# Nanobody variants against a reactive intermediate/imine deaminase

The target is a reactive intermediate/imine deaminase from the Terrabacteria group.

Target sequence: MSAKKTYDGPIAAAGAPYSPVVEANGLVFISGQIPLDPKSRTVVMGDIHEQTKQTLDNLLGALKAAGCGPEDVLKTTIFLTDIGHYGIVNTIYGEVFHTNPPARSAVQVAALPFNVLIEIEAVAVKPD

Starting nanobody sequence: EVQLVESGGGVVQPGRSLRLSCAASGFTLSNHSLHWVRQAPGKGLEWIGYILRLGYTKYNPSLKSLVTISRDDSTNTLYLQMNSLRAEDTAIYYCAKLGPLASGDNPLETLAYWGKGTLVTVSS

The predicted pose of the binder on its target:
Amino acid sequence: MSAKKTYDGPIAAAGAPYSPVVEANGLVFISGQIPLDPKSRTVVMGDIHEQTKQTLDNLLGALKAAGCGPEDVLKTTIFLTDIGHYGIVNTIYGEVFHTNPPARSAVQVAALPFNVLIEIEAVAVKPD
Amino acid sequence: EVQLVESGGGVVQPGRSLRLSCAASGFTLSNHSLHWVRQAPGKGLEWIGYILRLGYTKYNPSLKSLVTISRDDSTNTLYLQMNSLRAEDTAIYYCAKLGPLASGDNPLETLAYWGKGTLVTVSS
């Protein structure tokens, strides 16, 4: 039986009922990352450019905690409060996911936690 | 204007180490995927590796044990550390930057901005 393992990423769950990173059977599930600054633990106050960069940095940190890099990601889901930001997000996202990029969904939602503009979740596979 | 200028090449003896530099201007280096590529005499381009945000690096598996990519954000400079150099490491070394919205199976296909290169000659 492959044991379920959980990790913190750059942003710990702090007692909330979720795990930032869950691993089992060679698969890694990463909770939606939002643009919290891991040092200050506060929302990045910038526009979509700054929030996308921070969200991707948090995602990369969560991947690292599981021994994964961006090329190990199988699927991402991008949640936006304004789909009009798609082009800006796509440009910044492509600086991380440019080689063998993962499957992707990008959708507009009514709201995100802490009124952030963007959240990204991912599924990855452990490298050999 | 995006500019990449490599330096630090020269003649070195086998077994020695060498660090190459790439001075970047016209963009903030830490916001982009930055790559090292080399071309030995009479050969095609060989991708060495890249560095991303937060310092994540990925290397060509055949070179992984010989090279280290790093950067200094305060000077906007990319580095390639090469150890235990061999005659087959003689090449022109380029730093390169990802093109806008570029993606592909081969990292070389994603690179749009290139420096002029710096020659490293490993001579016994």
């Amino acid at each position: 039986m492959s044991a379920k393992k959980t990790y913190d990423g750059p942003i710990a769950a702090a007692g909330a009922p979720y795990s930032p990173v869950v691993e089992a059977n060679g698969l890694v599930f990463i909770s939606g990352q939002i643009p919290l600054d891991p040092k200050s633990r506060t929302v990045v106050m910038g526009d979509i450019h700054e929030q996308t960069k921070q969200t991707l940095d948090n995602l990369l940190g969560a991947l690292k905690a599981a021994g994964c890099g961006p090329e190990d990601v199988l699927k991402t889901t991008i949640f936006l409060t304004d789909i009009g930001h798609y082009g800006i997000v796509n440009t910044i996202y492509g600086e991380v996911f440019h080689t063998n990029p993962p499957a992707r969904s990008a959708v507009q939602v009514a709201a995100l936690p802490f009124n952030v503009l963007i959240e990204i979740e991912a599924v990855a596979v452990k490298p050999d | 204007e995006v500019q990449l200028v490599e330096s630090g090449g020269g003649v070195v003896q086998p077994g020695r180490s060498l660090r190459l530099s790439c001075a970047a201007s016209g963009f903030t280096l830490s916001n982009h995927s930055l790559h090292w590529v080399r071309q030995a005499p009479g050969k095609g381009l060989e991708w060495i590796g890249y560095i991303l945000r937060l310092g994540y690096t990925k290397y060509n598996p055949s070179l992984k044990s010989l090279v280290t990519i790093s950067r200094d954000d305060s000077t906007n400079t990319l580095y390639l550390q090469m150890n235990s150099l061999r005659a087959e490491d003689t090449a022109i070394y380029y730093c390169a930057k990802l093109g806008p919205l570029a993606s592909g199976d081969n990292p070389l296909e994603t690179l749009a901005y290139w420096g002029k290169g710096t020659l490293v000659t490993v001579s016994s």

All structures and effects described here are computed predictions, and none has been confirmed by experiment.

## CDR2 at target Glu71 and Asp57

The first step changes binder tyrosine 50 to phenylalanine (numbering is sequential along each chain), and predicted binding is much weaker. Tyr50 hydrogen-bonds to target Glu71 and rests against Glu71 and His98. Phenylalanine keeps the ring but lacks the hydroxyl, and the complex can no longer be modelled reliably, which suggests that the hydroxyl matters here. The starting design remains the running best.

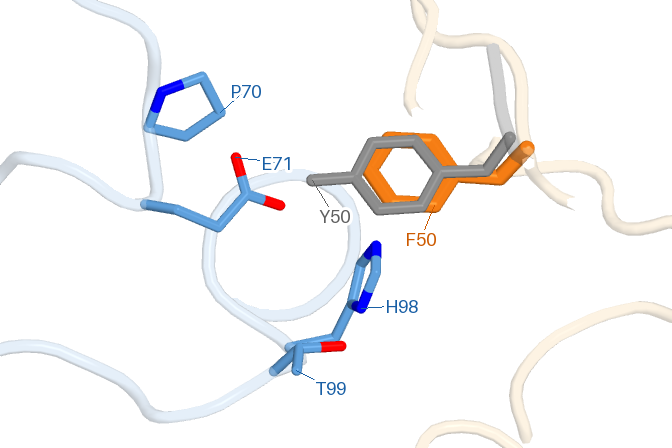
Tyrosine 50 to phenylalanine, with the old side chain in gray, the new one in orange and target Pro70, Glu71, His98 and Thr99 in blue. Here and below, any dashes link polar atoms that lie close in one sampled model; the discussion ignores those that don't recur across predictions.

Changing binder arginine 53 to tyrosine also ranks lower. Arg53 lies against target Lys53 and forms a salt bridge with target Asp57. The variant's placement is uncertain, but a neutral ring cannot supply that charge pairing, a likely reason for the loss.

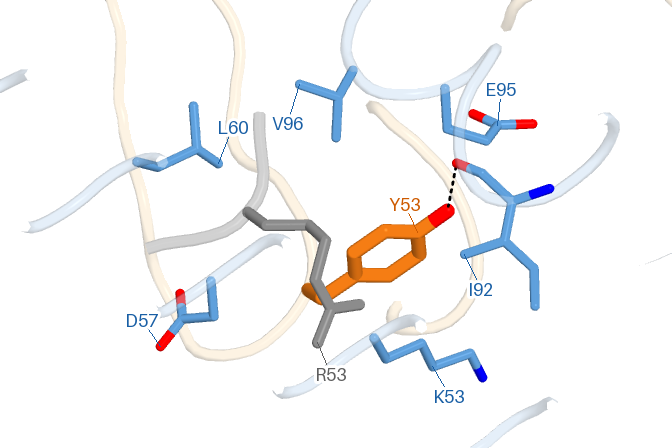
Arginine 53 to tyrosine, near target Lys53, Asp57, Leu60 and Val96.

## CDR1 at target Lys53, Glu95 and His98

The replacement of binder asparagine 31 to aspartate is predicted to strengthen binding. Asn31 only grazes target Lys53 and Glu95, whereas Asp31 forms a salt bridge with Lys53. The two side chains are almost the same size, so the gain probably comes from the negative charge. Asp31 is carried forward.

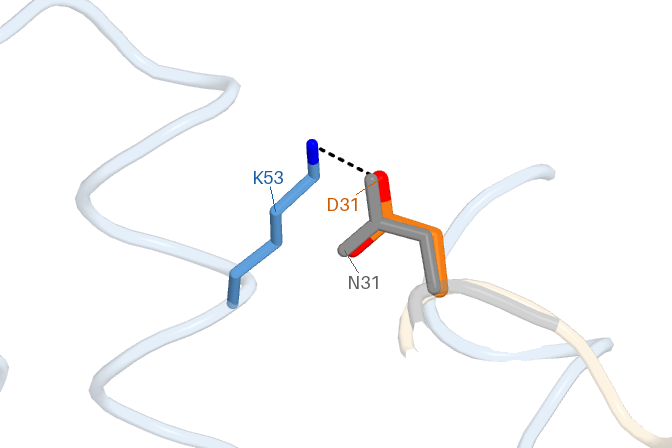
Asparagine 31 to aspartate, beside target Lys53.

With binder serine 33 changed to proline, the design ranks far below the running best. Ser33 hydrogen-bonds to target Glu95 through its backbone, and it both touches and hydrogen-bonds to target His98. Proline has no hydroxyl or backbone amide hydrogen and restricts the chain, so it may disrupt both bonds. No dependable model of the complex emerges to confirm this.

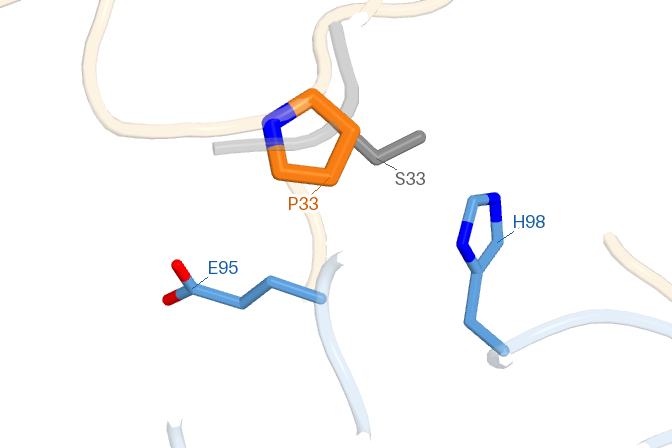
Serine 33 to proline, with target Glu95 and His98.

## CDR3 at target Asn90, Thr91 and His98

Changing binder leucine 101 to glycine gives stronger predicted binding. Leu101 sits against target Asn90 and Thr91, while Gly101 makes no lasting contact, so the contacts do not explain the gain. Possibly leucine suits this polar patch poorly, or glycine lets CDR3 settle more easily. The running best now holds Asp31 and Gly101.

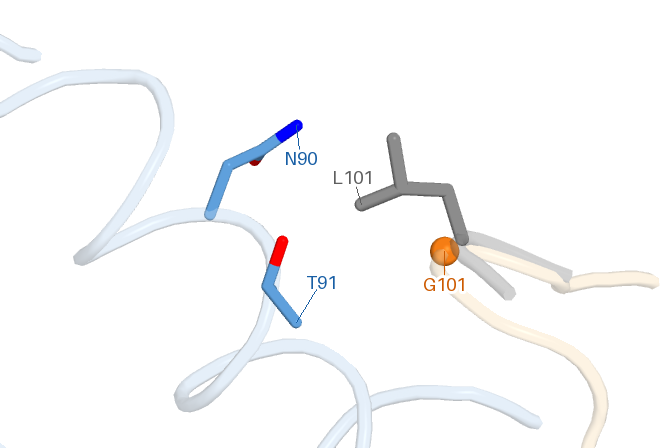
Leucine 101 to glycine, with target Asn90 and Thr91.

The next step, binder serine 103 to proline, is predicted to weaken binding greatly. Ser103 lies against target His98, and the proline variant cannot be placed with confidence. Its rigid ring may prevent the loop from taking the shape needed at this site.

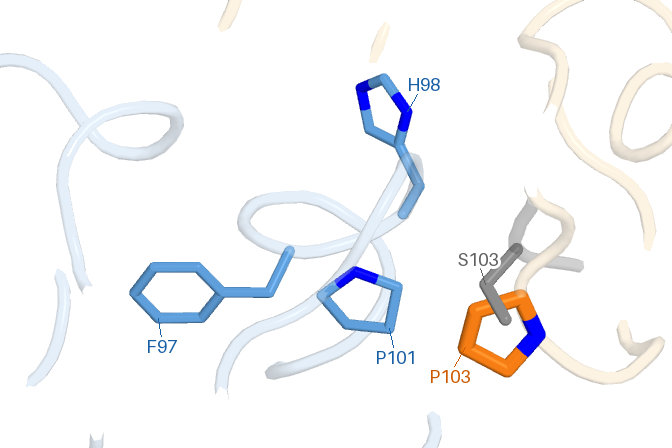
Serine 103 to proline, near target Phe97, His98 and Pro101.

## CDR2 at target Leu60 and Val96

Changing binder leucine 52 to isoleucine ranks higher. Leu52 contacts target Val96, while Ile52 reaches both Val96 and Leu60, and neighbouring binder Arg53 now also meets Val96. Moving the branch closer to the backbone appears to improve the fit to these hydrophobic helix residues without adding bulk. Ile52 joins Asp31 and Gly101 in the running best.

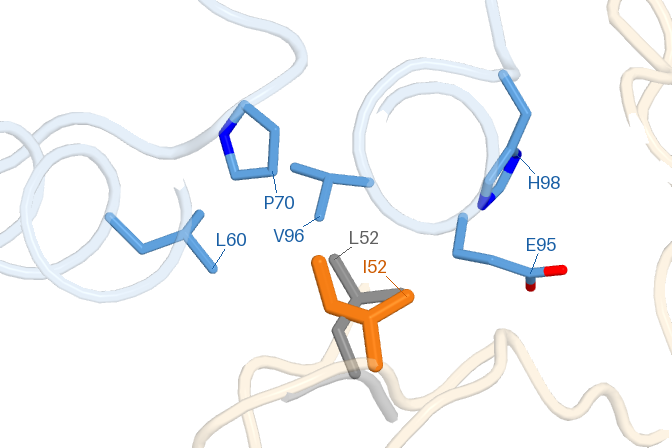
Leucine 52 to isoleucine, among target Leu60, Pro70, Glu95, Val96 and His98.

## CDR3 and CDR1 at the target's His98 loop and Lys53

When binder glycine 104 is changed to arginine, predicted binding is weaker. Gly104 makes backbone-to-backbone hydrogen bonds with target His98 and Asn100, whereas the Arg104 backbone bonds only to Asn100. Nearby, binder Ala102 gains contact with target His98 and Pro101, binder Ser103 trades its packing against His98 for a backbone hydrogen bond, and binder Asp105 loses its contact with Asn100. The new contacts apparently do not make up for the original arrangement.

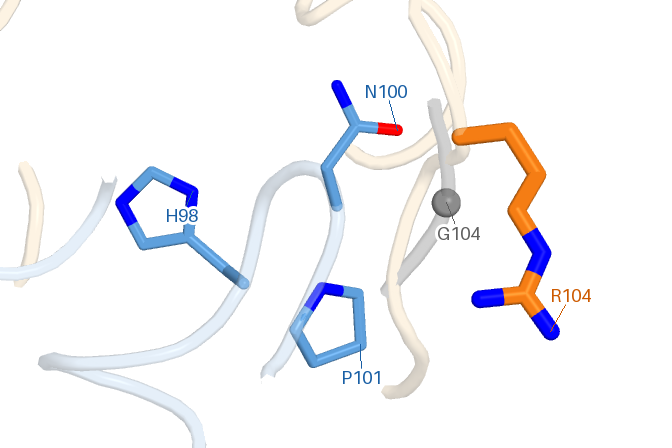
Glycine 104 to arginine, with target His98, Asn100 and Pro101.

The replacement of binder aspartate 31 to tyrosine ranks far lower. The salt bridge to target Lys53 disappears, and Tyr31 merely brushes Lys53 and Glu95. Binder Arg53 and Asp105 also lose contact with target Val96 and Asn100, respectively. Both neutral residues at this position rank below aspartate, which supports a role for its charge.

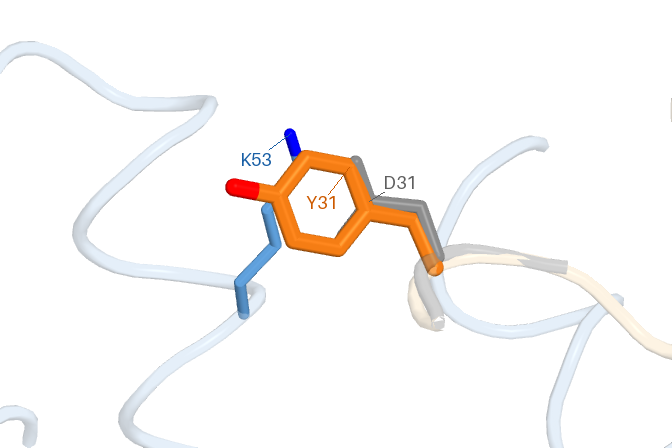
Aspartate 31 to tyrosine, beside target Lys53.

Changing binder glycine 104 to glutamate is predicted to weaken binding sharply. The backbone bonds to target His98 and Asn100 are lost, and Glu104 finds no stable partner. Binder Ser103 no longer rests on His98, nor binder Arg53 on target Val96, so the disturbance seems to spread beyond CDR3.

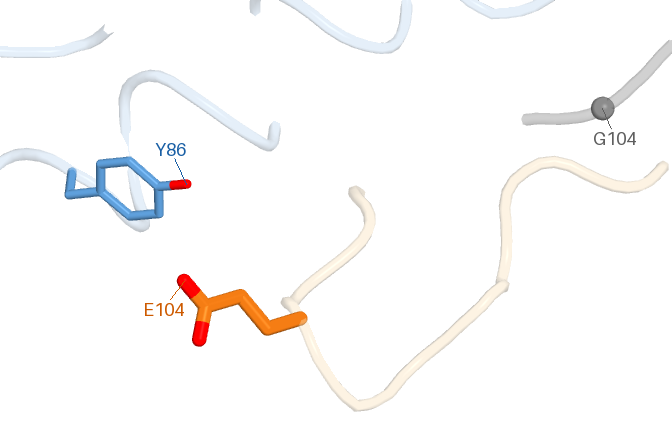
Glycine 104 to glutamate, with the old binder laid onto the new pose and target Tyr86 drawn.

Taking binder serine 33 to glycine makes predicted binding much weaker. Gly33 keeps the backbone hydrogen bond to target Glu95 but neither bonds to nor touches target His98. Together with the proline result, this suggests that the serine side chain is important and the backbone bond alone is insufficient.

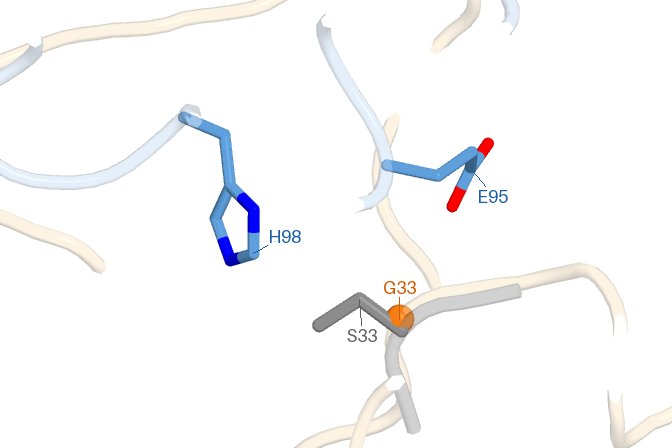
Serine 33 to glycine, with target Glu95 and His98.

## CDR2 at target Gly69 and Pro70

Changing binder tyrosine 56 to phenylalanine leaves predicted binding about the same. Either ring lies on target Gly69 and Pro70, and Phe56 also reaches Leu60, so this hydroxyl appears dispensable. Binder Asp105 switches from packing against target Asn100 to hydrogen bonding with it. Binder Tyr50 loses its hydrogen bond to target Glu71, a caution against attributing the first step's large loss to that bond alone. The running best keeps Tyr56.

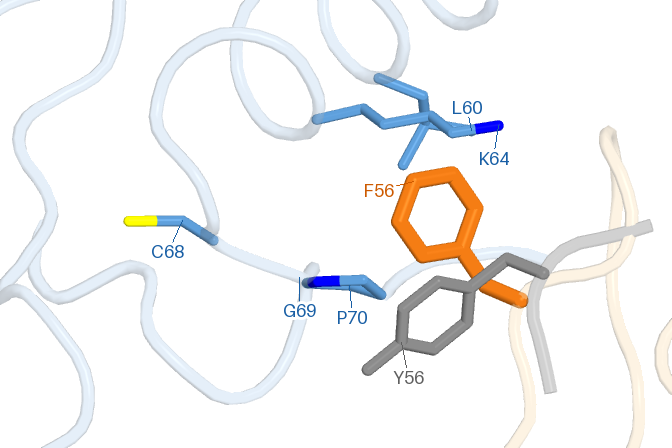
Tyrosine 56 to phenylalanine, near target Leu60, Lys64, Cys68, Gly69 and Pro70.

## Around target His98 and Asn100

With binder glycine 104 changed to threonine, the design ranks much lower. Thr104 retains the backbone pairing with target Asn100 but not with His98, and binder Asp105 loses its contact with Asn100. Binder Ser103 gains a hydrogen bond to the His98 backbone and binder Lys58 a salt bridge to target Glu71, but these do not offset the loss. Positive, negative and neutral side chains at position 104 all forfeit its bond to His98, which suggests that the pairing depends on glycine's small size or backbone freedom.

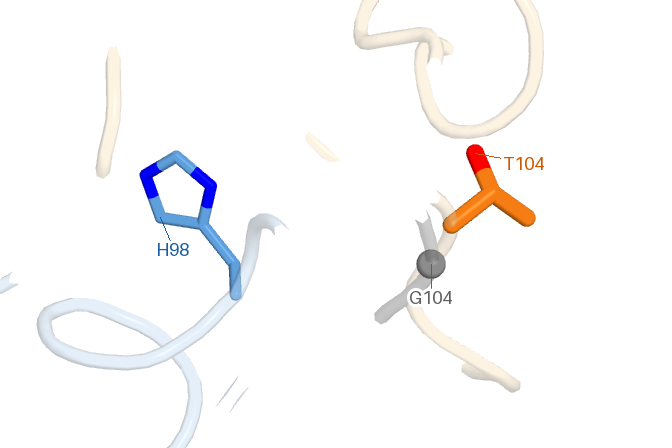
Glycine 104 to threonine, beside target His98.

The replacement of binder histidine 35 to leucine is predicted to weaken binding greatly. His35 has only marginal contact with target His98, yet the leucine variant yields no reliable bound arrangement. Direct contacts do not account for so large an effect; the histidine may instead support the surrounding binder loops.

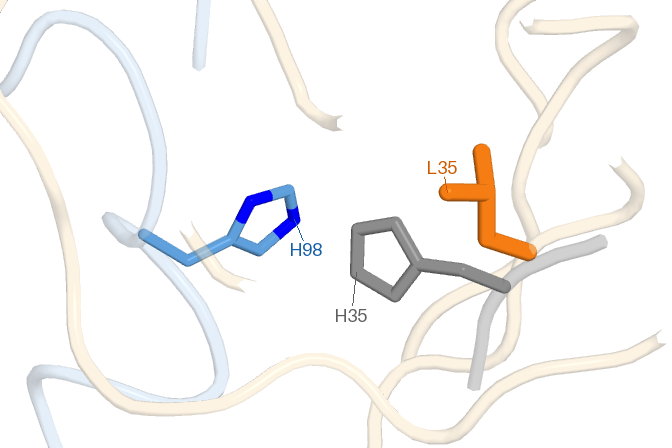
Histidine 35 to leucine, near target His98.

Changing binder aspartate 105 to arginine leaves the ranking essentially unchanged. Asp105 rests against target Asn100, while Arg105 only skims Thr99 and Asn100. Tolerance of a charge reversal suggests that this side chain contributes little. Asp105 is retained.

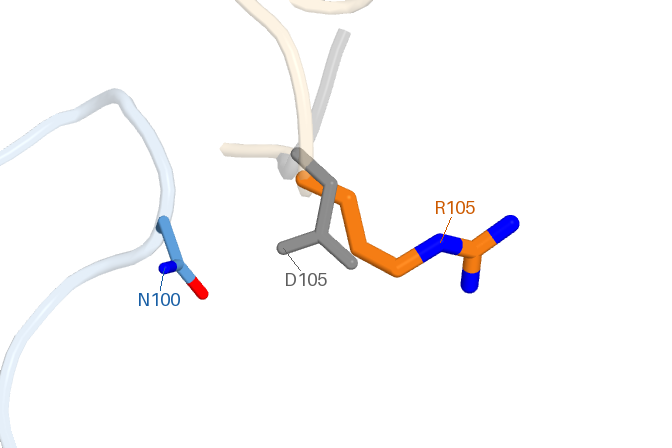
Aspartate 105 to arginine, beside target Asn100.

## CDR2 at target Asp57

When binder arginine 53 is changed to glycine, predicted binding is far weaker. In the running best, Arg53 pairs with target Asp57 and lies against target Lys53 and Val96; with glycine, the binder's position becomes uncertain. Tyrosine removes the charge, and glycine removes the packing surface as well. That may explain the larger drop, although the two replacements are made in different backgrounds.

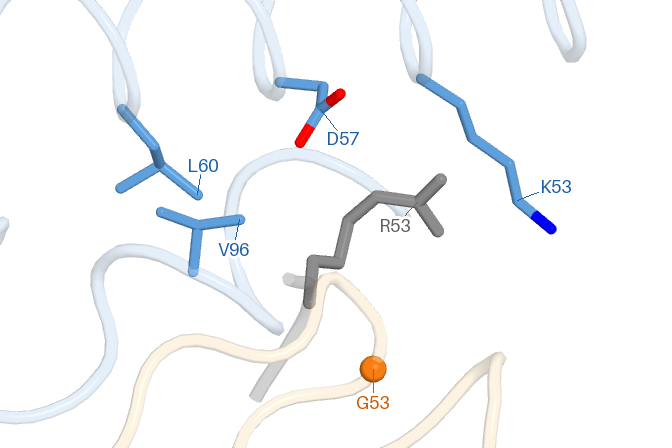
Arginine 53 to glycine, with target Lys53, Asp57, Leu60 and Val96.

## The interface as a whole

The best design overall carries asparagine 31 to aspartate, leucine 52 to isoleucine and leucine 101 to glycine. It ranks far higher than the starting design, and its interface is predicted with confidence.

Final nanobody sequence: EVQLVESGGGVVQPGRSLRLSCAASGFTLSDHSLHWVRQAPGKGLEWIGYIIRLGYTKYNPSLKSLVTISRDDSTNTLYLQMNSLRAEDTAIYYCAKLGPGASGDNPLETLAYWGKGTLVTVSS

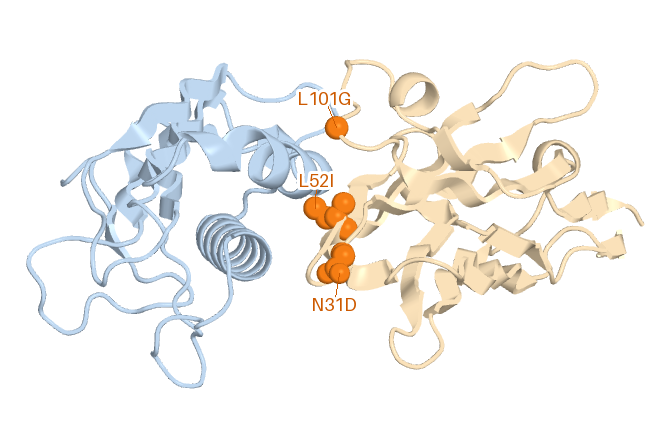
The whole final complex, with the target in pale blue, the binder in pale orange and the side chains that differ from the start as orange spheres.

Against the target's helices, the predictions favor complementary charges and a close hydrophobic fit. This means an acidic residue at binder position 31 facing target Lys53, arginine at 53 facing target Asp57, and isoleucine at 52 against target Leu60 and Val96. They also favor tyrosine at binder position 50, beside target Glu71 and His98.

Along the target loop from His98 to Pro101, they favor small residues that allow close approach and hydrogen bonding: binder Ser33, Ser103 and Gly104. Binder His35 and Gly101 are preferred too, for reasons the contacts leave open. Binder position 56 accepts tyrosine or phenylalanine, and 105 accepts aspartate or arginine.

The predictions argue against proline at binder position 33 or 103, any of the tested side chains at 104, loss of the charge at 31 or 53, and loss of the hydroxyl at 33 or 50.